How does a small helical binder cover a site where charged arginines, a glycine-proline-serine loop and a greasy stretch of helix lie close together? That was the problem posed by this target, a BPTI/Kunitz inhibitor domain-containing protein from Cylicocyclus nassatus. All structures and binding effects here came from a prediction model, and none was measured at the bench.

Target: MWFALVFAFVYPLYANTRRRPSNIINVTEADCRLPVDLGDYFFDVETKTCFAFKYTGCGGNKNNFVDTAQCYWACRKHFNHCQGKDKSFGKCNGRKDKCPNGTKCYRLGPSNPNKADCCDKKALDEFNAELFANDEKACGKNKTKIGYLGKKCSHQFCFESECKEGKYLARCCI

Starting binder: DPVLKAVDNFIMGGNFEGLSAYMYALSELDPPAYERALKYIEESNEALAKMVQRDVEAAKKAR

Predicted starting complex, target first:
């Protein structure tokens, strides 16, 4: 059963239930802090990352999106730039700006209009290392990352594959 | 700069696999633009830039 459909495109002939992504216009910071619920994708404040959640049912809350693009565009604008640890140690403009010891200036996406933040260097580096790990580092020798990115293995459905859980995120490996 | 706009769209949308595919194509068709785009990514996120380099090298090796 397929959960993630690209409905930002015109797809009326198959689904007959096409929805515009304009619903994300009214998503607030408070909505993005809501606990995970049944849905396709949710925004995680600790990592500023949109994760898959297994199986959508009826109901849920506003922290529930049909795809990652809608999730990112709805929520990232409401938060500081810091991933791994949800705390800004001050605003900054760019990489060369001074930040308190143990922090560095970081921006979520290069075109994000919000001022950058001084973020905890260790947490940010650990998160990025986990997010961008290659197949061997994420899954072990002779294995490959497969499927969508999850927050925890309890959220994931690894169809005929293993779930590997790290500090910040989980992946299916085959 | 349309190259950097495309890079921004992949990053802001969280489409990192698409970014690596786009950067691979760029490395074949316009190497100076690839180097410029890679530097732009690196200024935002060094780990992402390293991932892109790895993915592009792997794609070249597989062809």
């Amino acid at each position: 059963m397929w959960f993630a459909l690209v409905f930002a495109f015109v797809y009326p002939l198959y689904a007959n239930t096409r929805r515009r992504p304009s619903n994300i216009i009214n998503v607030t910071e408070a909505d993005c802090r809501l606990p995970v619920d049944l849905g396709d994708y949710f925004f995680d404040v600790e990592t500023k990352t949109c994760f898959a959640f297994k199986y959508t049912g009826c109901g849920g809350n506003k922290n529930n999106f049909v795809d990652t693009a809608q999730c990112y565009w709805a929520c990232r604008k409401h938060f500081n730039h810091c991933q791994g640890k949800d705390k800004s140690f001050g605003k900054c403009n760019g990489r060369k700006d001074k930040c308190p010891n143990g922090t560095k200036c970081y921006r979520l996406g290069p075109s994000n209009p919000n001022k950058a933040d001084c973020c905890d260097k260790k947490a940010l580096d650990e998160f990025n290392a986990e997010l961008f790990a290659n197949d061997e580092k994420a899954c072990g020798k002779n294995k490959t990352k497969i499927g969508y990115l999850g927050k925890k293995c309890s959220h994931q459905f690894c169809f005929e594959s293993e779930c590997k859980e790290g500090k910040y995120l989980a992946r299916c490996c085959i | 700069d349309p190259v950097l706009k495309a890079v921004d769209n992949f990053i802001m949308g969280g489409n990192f696999e698409g970014l690596s595919a786009y950067m691979y194509a760029l490395s074949e068709l316009d190497p100076p633009a690839y180097e410029r785009a890679l530097k732009y990514i690196e200024e935002s996120n060094e780990a992402l830039a390293k991932m892109v380099q790895r993915d592009v090298e792997a794609a070249k090796k597989a062809r």

Every swap was in the 63-residue binder, and any higher residue number belongs to the target. Each mutant was built on and compared with the template, meaning the best design so far.

Let's talk about asparagine 9 to arginine, tyrosine 40 to glutamate and methionine 51 to lysine. Asn9 had no steady partner, Tyr40 in helix 3 lay against target Pro110, and Met51 in helix 4 against target Phe132. Together the swaps helped predicted binding greatly, and this mutant became the template. Glu40 kept Pro110 and added a salt bridge to Arg95, Lys51 still touched Phe132, and Arg9 found no steady contact. The new charge pair was a plausible cause, though it was not tested alone.

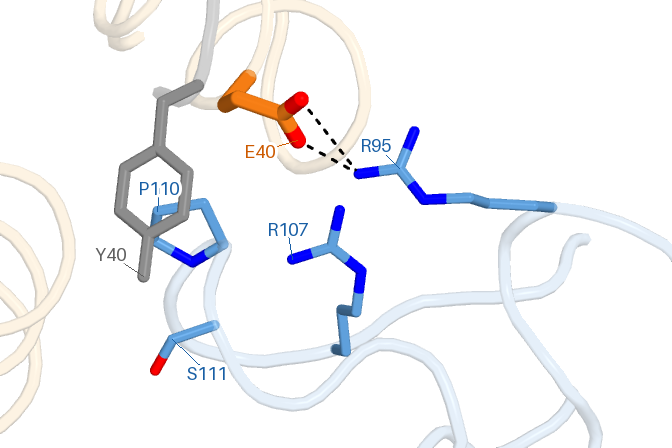
Tyrosine 40 to glutamate near Arg95 and Pro110, with the old side chain gray, the new one orange and target residues blue. The close-ups each come from a single predicted structure, whose polar contacts are dashed; only those that persist from model to model count as bonds in the text.

The next mutant took glutamate 40 to isoleucine and leucine 48 to histidine. Glu40 had paired with Arg95, and Leu48 in helix 4 had rested on Phe132. With these in place, predicted binding fell sharply, and no reliable pose emerged. Losing the salt bridge or putting a polar ring against phenylalanine could each have been costly.

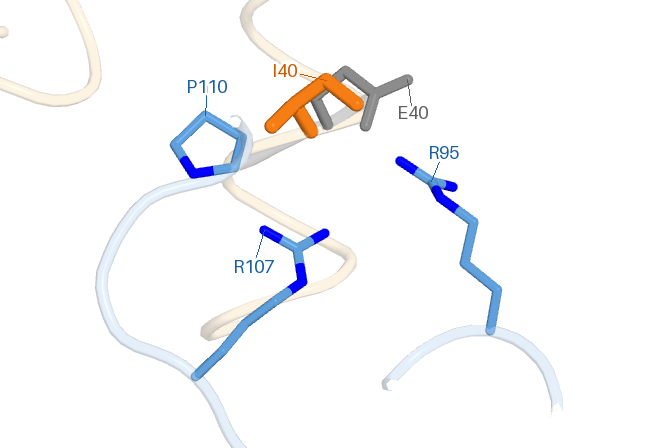
Glutamate 40 to isoleucine, overlaid on the template pose near target Arg95 and Pro110.

What about phenylalanine 16 to tyrosine with leucine 48 to aspartate? Both old residues touched Phe132, and Phe16 in helix 2 also reached Leu131. If these swaps were made, the model said, binding would be far poorer. The binder could not be placed with confidence. I suspected the aspartate, since a carboxylate is expensive to pull out of water onto a hydrophobic surface.

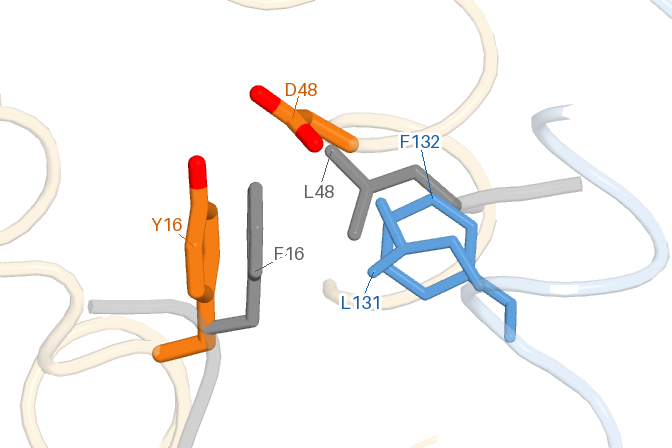
Phenylalanine 16 to tyrosine and leucine 48 to aspartate beside target Leu131 and Phe132.

Then came glutamate 43 to leucine and asparagine 45 to glycine. Glu43 had its own salt bridge to Arg95, while Asn45, in the loop before helix 4, hydrogen-bonded to Asn128. Relative to the template, predicted binding deteriorated badly, leaving the pose uncertain. Both polar groups were gone, and glycine may also have loosened the loop.

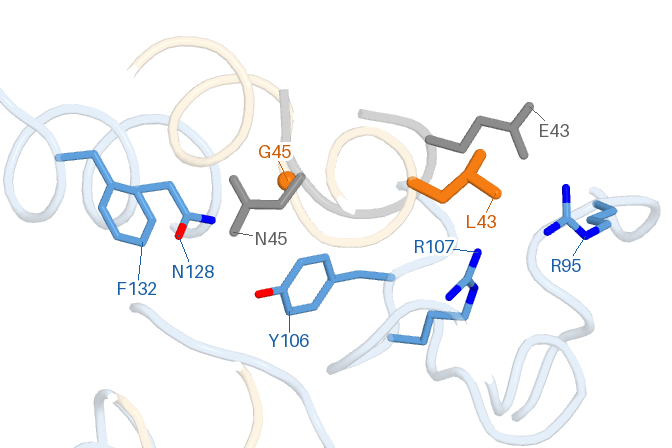
Glutamate 43 to leucine and asparagine 45 to glycine, overlaid on the template pose near target Arg95 and Asn128.

Consider glutamate 40 to tryptophan, serine 44 to tyrosine and arginine 54 to leucine. Glu40 held Arg95, Ser44 grazed Tyr106 and Arg107, and Arg54 touched Asn134 and hydrogen-bonded to the Phe132 backbone. The set hurt predicted binding severely. There was no trustworthy structure, but trading polar anchors for bulk probably suited this site poorly.

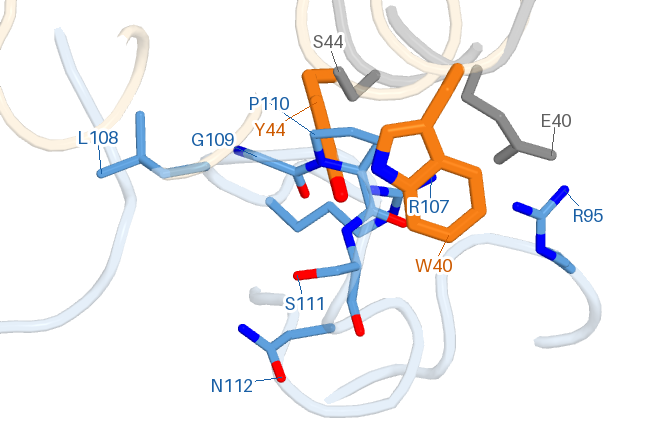
Serine 44 to tyrosine and glutamate 40 to tryptophan, overlaid on the template pose near target Arg95, Arg107 and Pro110.

Another mutant combined glycine 13 to isoleucine, phenylalanine 16 to isoleucine and serine 44 to glutamine. Gly13 had brushed Tyr72, Phe16 had covered Leu131 and Phe132, and Ser44 had skimmed Tyr106 and Arg107. With these in place, modelled binding fell steeply and the pose was unresolved. Crowding at the small positions or loss of the aromatic ring might have been responsible.

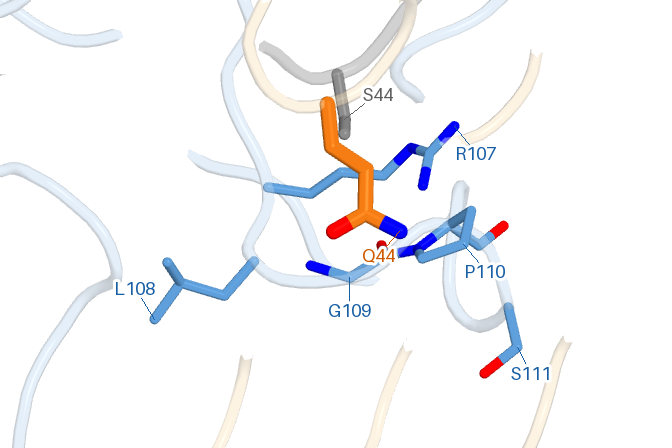
Serine 44 to glutamine, overlaid on the template pose along target Arg107 to Ser111.

Glutamate 40 to arginine and lysine 51 to arginine changed partners of Arg95 and Phe132, respectively. If both were made, binding was expected to be much poorer. No dependable pose came back, but a positive charge facing Arg95 would likely have turned attraction into repulsion.

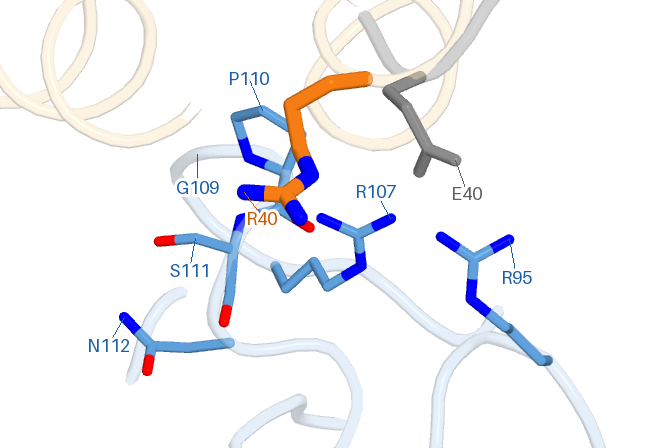
Glutamate 40 to arginine, overlaid on the template pose near target Arg95 and Arg107.

Next were phenylalanine 16 to arginine, at the contact with Leu131 and Phe132, and serine 44 to glutamate, at the edge of Tyr106 and Arg107. Against the template, predicted binding deteriorated heavily, with no clear placement. A charge replacing the ring on that hydrophobic patch seemed the likelier problem.

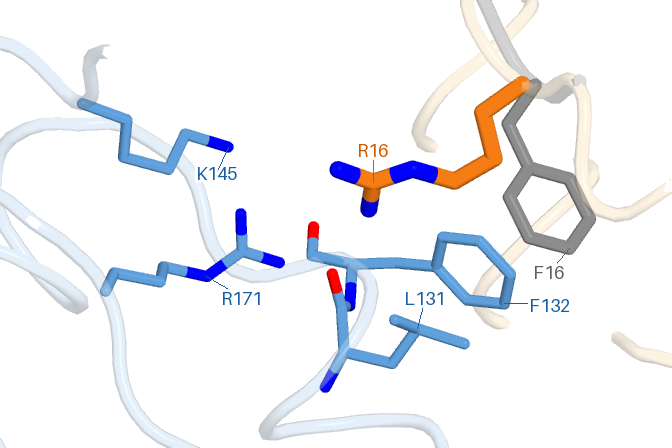
Phenylalanine 16 to arginine near target Leu131, Phe132 and Lys145.

Let's look at methionine 12 to glutamate and alanine 47 to histidine. Met12 in helix 1 lay against Arg76 and Leu108, and Ala47 in helix 4 against Asn128 and Phe132. The pair helped predicted binding, and both joined the template. Glu12 formed a salt bridge with Arg107 and hydrogen-bonded through its backbone to Arg76. His47 kept alanine's contacts and reached Ala129 too. Better charge matching, fuller coverage of the target helix or both could have explained the gain.

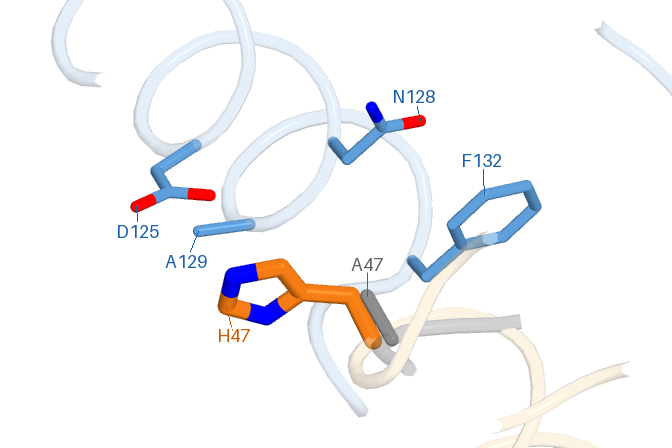
Alanine 47 to histidine beside target Asp125, Asn128, Ala129 and Phe132.

Leucine 48 to isoleucine and lysine 51 to asparagine both altered residues resting on Phe132. With these in place, predicted binding fell a long way. Both new residues still touched Phe132, and binder Glu46 gained a salt bridge to Lys104. However, Glu12 lost its bridge to Arg107, Phe16 lost Leu131 and His47 lost Ala129. Different side-chain shapes around Phe132 may have unsettled the wider fit.

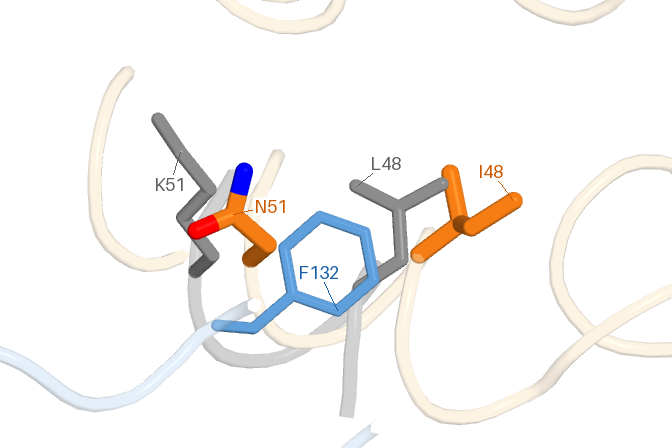
Leucine 48 to isoleucine and lysine 51 to asparagine around target Phe132.

The following mutant carried isoleucine 11 to leucine and glutamate 40 to lysine. Ile11 had leaned on Leu108 and Gly109, and Glu40 had engaged Arg95 and Pro110. If these were made, binding was predicted to be far poorer, and the pose was unreliable. Charge reversal beside Arg95 was again my main suspect.

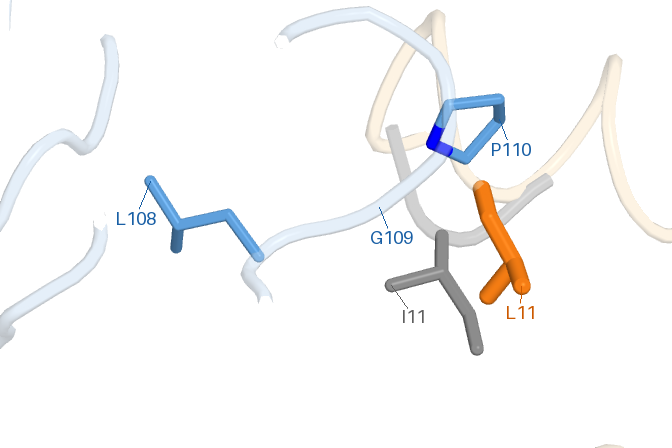
Isoleucine 11 to leucine beside target Leu108, Gly109 and Pro110.

Histidine 47 to alanine came with leucine 48 to aspartate. His47 had spanned Asn128, Ala129 and Phe132, and Leu48 had touched Phe132. Relative to the template, computed binding deteriorated greatly. Ala47 missed Ala129, Asp48 hardly reached Phe132, and Glu12 traded Arg107 for Lys115. This fitted a need for hydrophobic packing at position 48, although the reversion may have contributed.

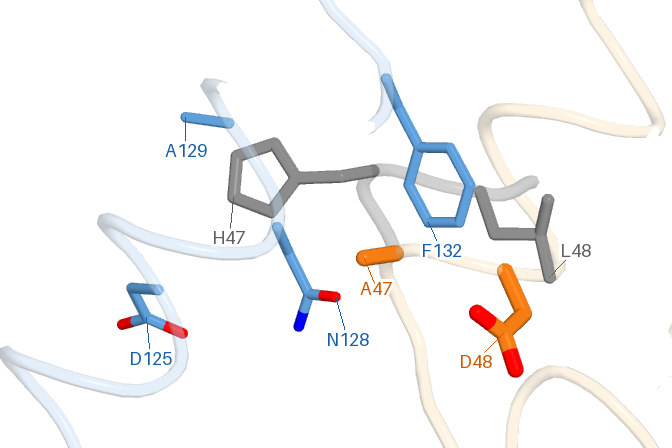
Histidine 47 to alanine and leucine 48 to aspartate near target Asn128, Ala129 and Phe132.

Take glutamate 40 to isoleucine, at the contact with Arg95 and Pro110, and histidine 47 to tryptophan, facing Asn128, Ala129 and Phe132. These hurt predicted binding. Trp47 kept those helix contacts, but Ile40 had no steady partner and the binder shifted. A new bridge from Glu12 to Arg76 apparently did not make up for the losses.

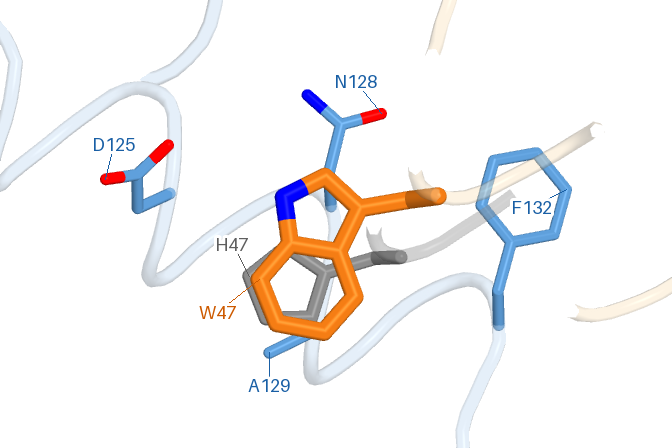
Histidine 47 to tryptophan beside target Asn128, Ala129 and Phe132.

Aspartate 8 to leucine, histidine 47 to glutamate and lysine 51 to isoleucine were tried together. Asp8 had touched Gly109 and hydrogen-bonded to Ser111, while the other two met Phe132. With all three in place, predicted binding dropped sharply and no convincing pose remained. Leucine's side chain could not hydrogen-bond, and Glu47 may have been repelled by target Asp125.

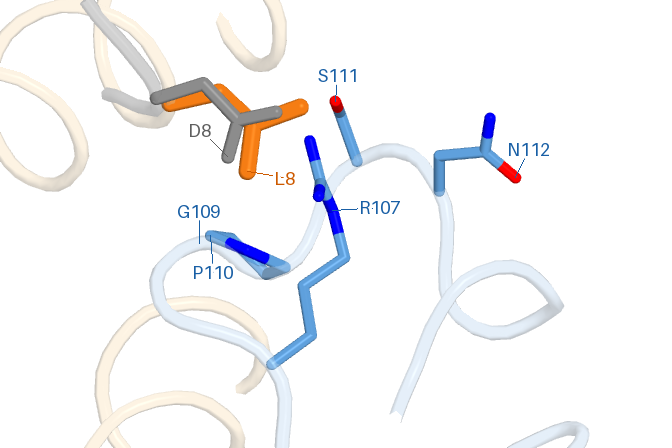
Aspartate 8 to leucine, overlaid on the template pose near target Gly109, Pro110 and Ser111.

How about leucine 4 to alanine and asparagine 45 to leucine? Leu4 had touched Ser111, and Asn45 had hydrogen-bonded to Asn128. If both were made, binding was expected to be far poorer. The pose was doubtful, as in the earlier mutant lacking Asn45, which suggested that its amide mattered.

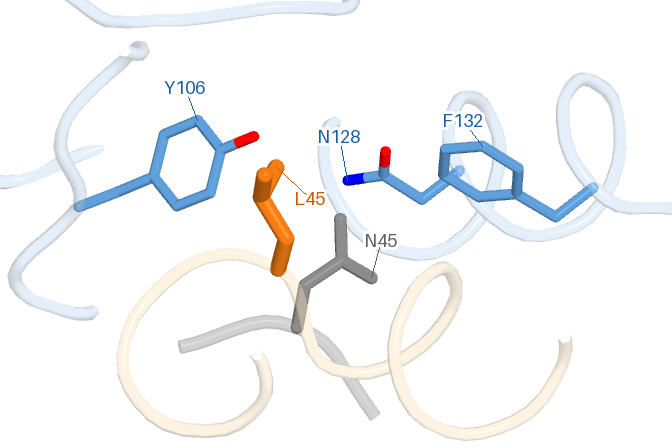
Asparagine 45 to leucine near target Tyr106, Asn128 and Phe132.

Then came phenylalanine 16 to tyrosine and serine 44 to aspartate. Phe16 had lain on Leu131 and Phe132, and Ser44 by now hydrogen-bonded to the Arg107 backbone. Relative to the template, predicted binding improved, and both swaps were kept. Tyr16 retained Phe132 and hydrogen-bonded to Arg76, while Asp44 formed salt bridges with Arg95 and Arg107. The binder shifted, giving up some helix 1 contacts with Pro110 and Ser111, but the new polar links presumably outweighed that. In hindsight, Asp48 looked the likelier culprit in the earlier Tyr16 mutant.

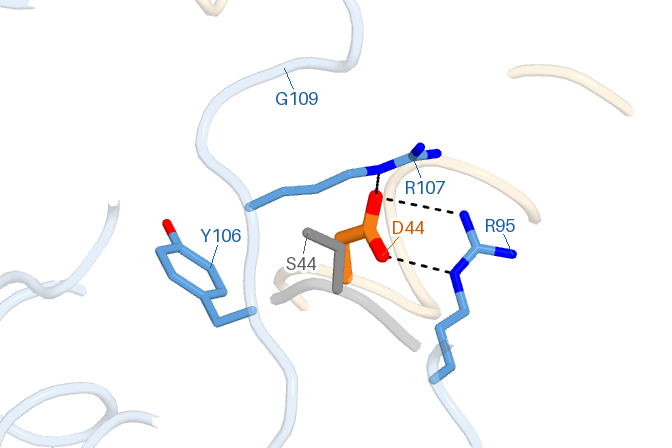
Serine 44 to aspartate near target Arg95, Tyr106 and Arg107.

Let's turn to aspartate 8 to glutamate, arginine 54 to tyrosine and arginine 63 to asparagine. Asp8 touched Pro110, Arg54 held the Phe132 backbone and Asn134 despite the like charge of nearby Lys145, and Arg63 had no steady partner. The swaps hurt predicted binding badly. Without a credible pose, loss of the Arg54 hydrogen bond was only a guess at the cause.

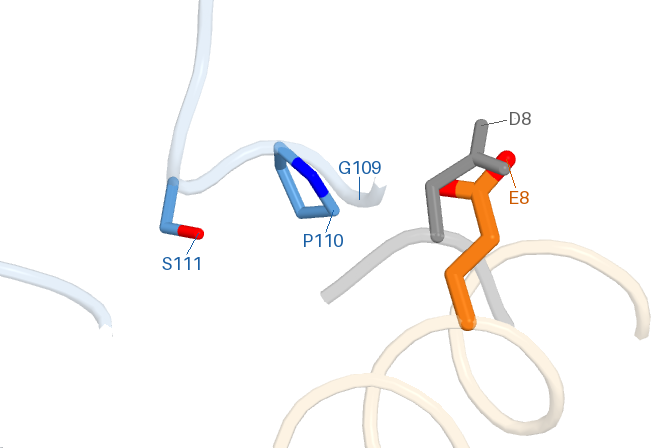
Aspartate 8 to glutamate beside target Gly109, Pro110 and Ser111.

Another mutant took aspartate 8 to glutamine, glutamate 43 to tyrosine and histidine 47 to valine. Asp8 had touched Pro110, Glu43 had paired with Arg95, and His47 had added a hydrogen bond to Asp125 to its helix contacts. With these in place, predicted binding fell greatly. Gln8 touched Pro110 and Ser111, and Tyr43 lay along Gly94, Arg95 and Lys96, but Val47 missed Asp125 and Ala129. Neither position 43 nor Asp44 kept a salt bridge to Arg95, and the added packing was probably a poor substitute.

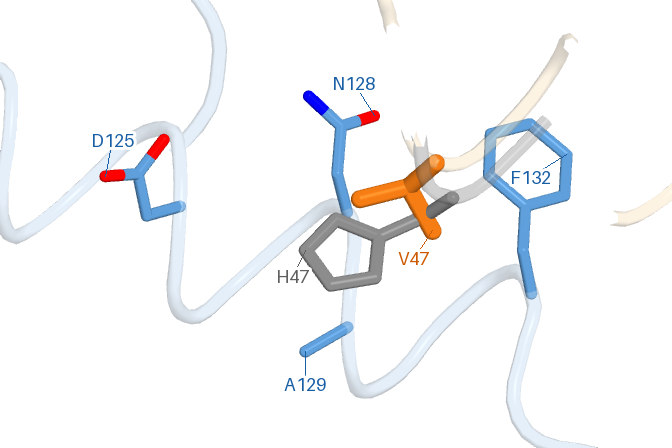
Histidine 47 to valine beside target Asp125, Asn128, Ala129 and Phe132.

The best design overall was the template that gained Tyr16 and Asp44, on top of Arg9, Glu12, Glu40, His47 and Lys51. It had a confidently modelled interface and was predicted to bind far better than the start.

Final binder: DPVLKAVDRFIEGGNYEGLSAYMYALSELDPPAYERALKEIEEDNEHLAKKVQRDVEAAKKAR

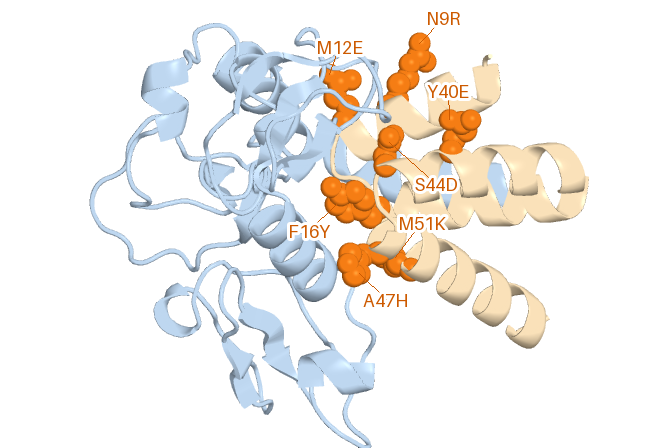
The final complex, with the target pale blue, the binder pale orange and side chains that differ from the start as orange spheres.

For this target, the predictions favored acids at binder positions 40, 43 and 44 facing Arg95, with Asp44 also reaching Arg107. Around target Phe132 they favored an aromatic ring at 16, leucine at 48 and the long chain of lysine at 51. Hydrogen bonds framed that patch: Asn45 to Asn128, His47 to Asp125, Arg54 to the Phe132 backbone, and Tyr16 and the backbones of Ile11 and Glu12 to Arg76. Asp8 stayed against Pro110. Since swaps always came in groups, each preference was an inference. The predictions argued against positive or hydrophobic replacements for the acids facing Arg95, against polar or differently branched residues at 48, and against giving up the hydrogen-bonding side chains at 45, 47 and 54.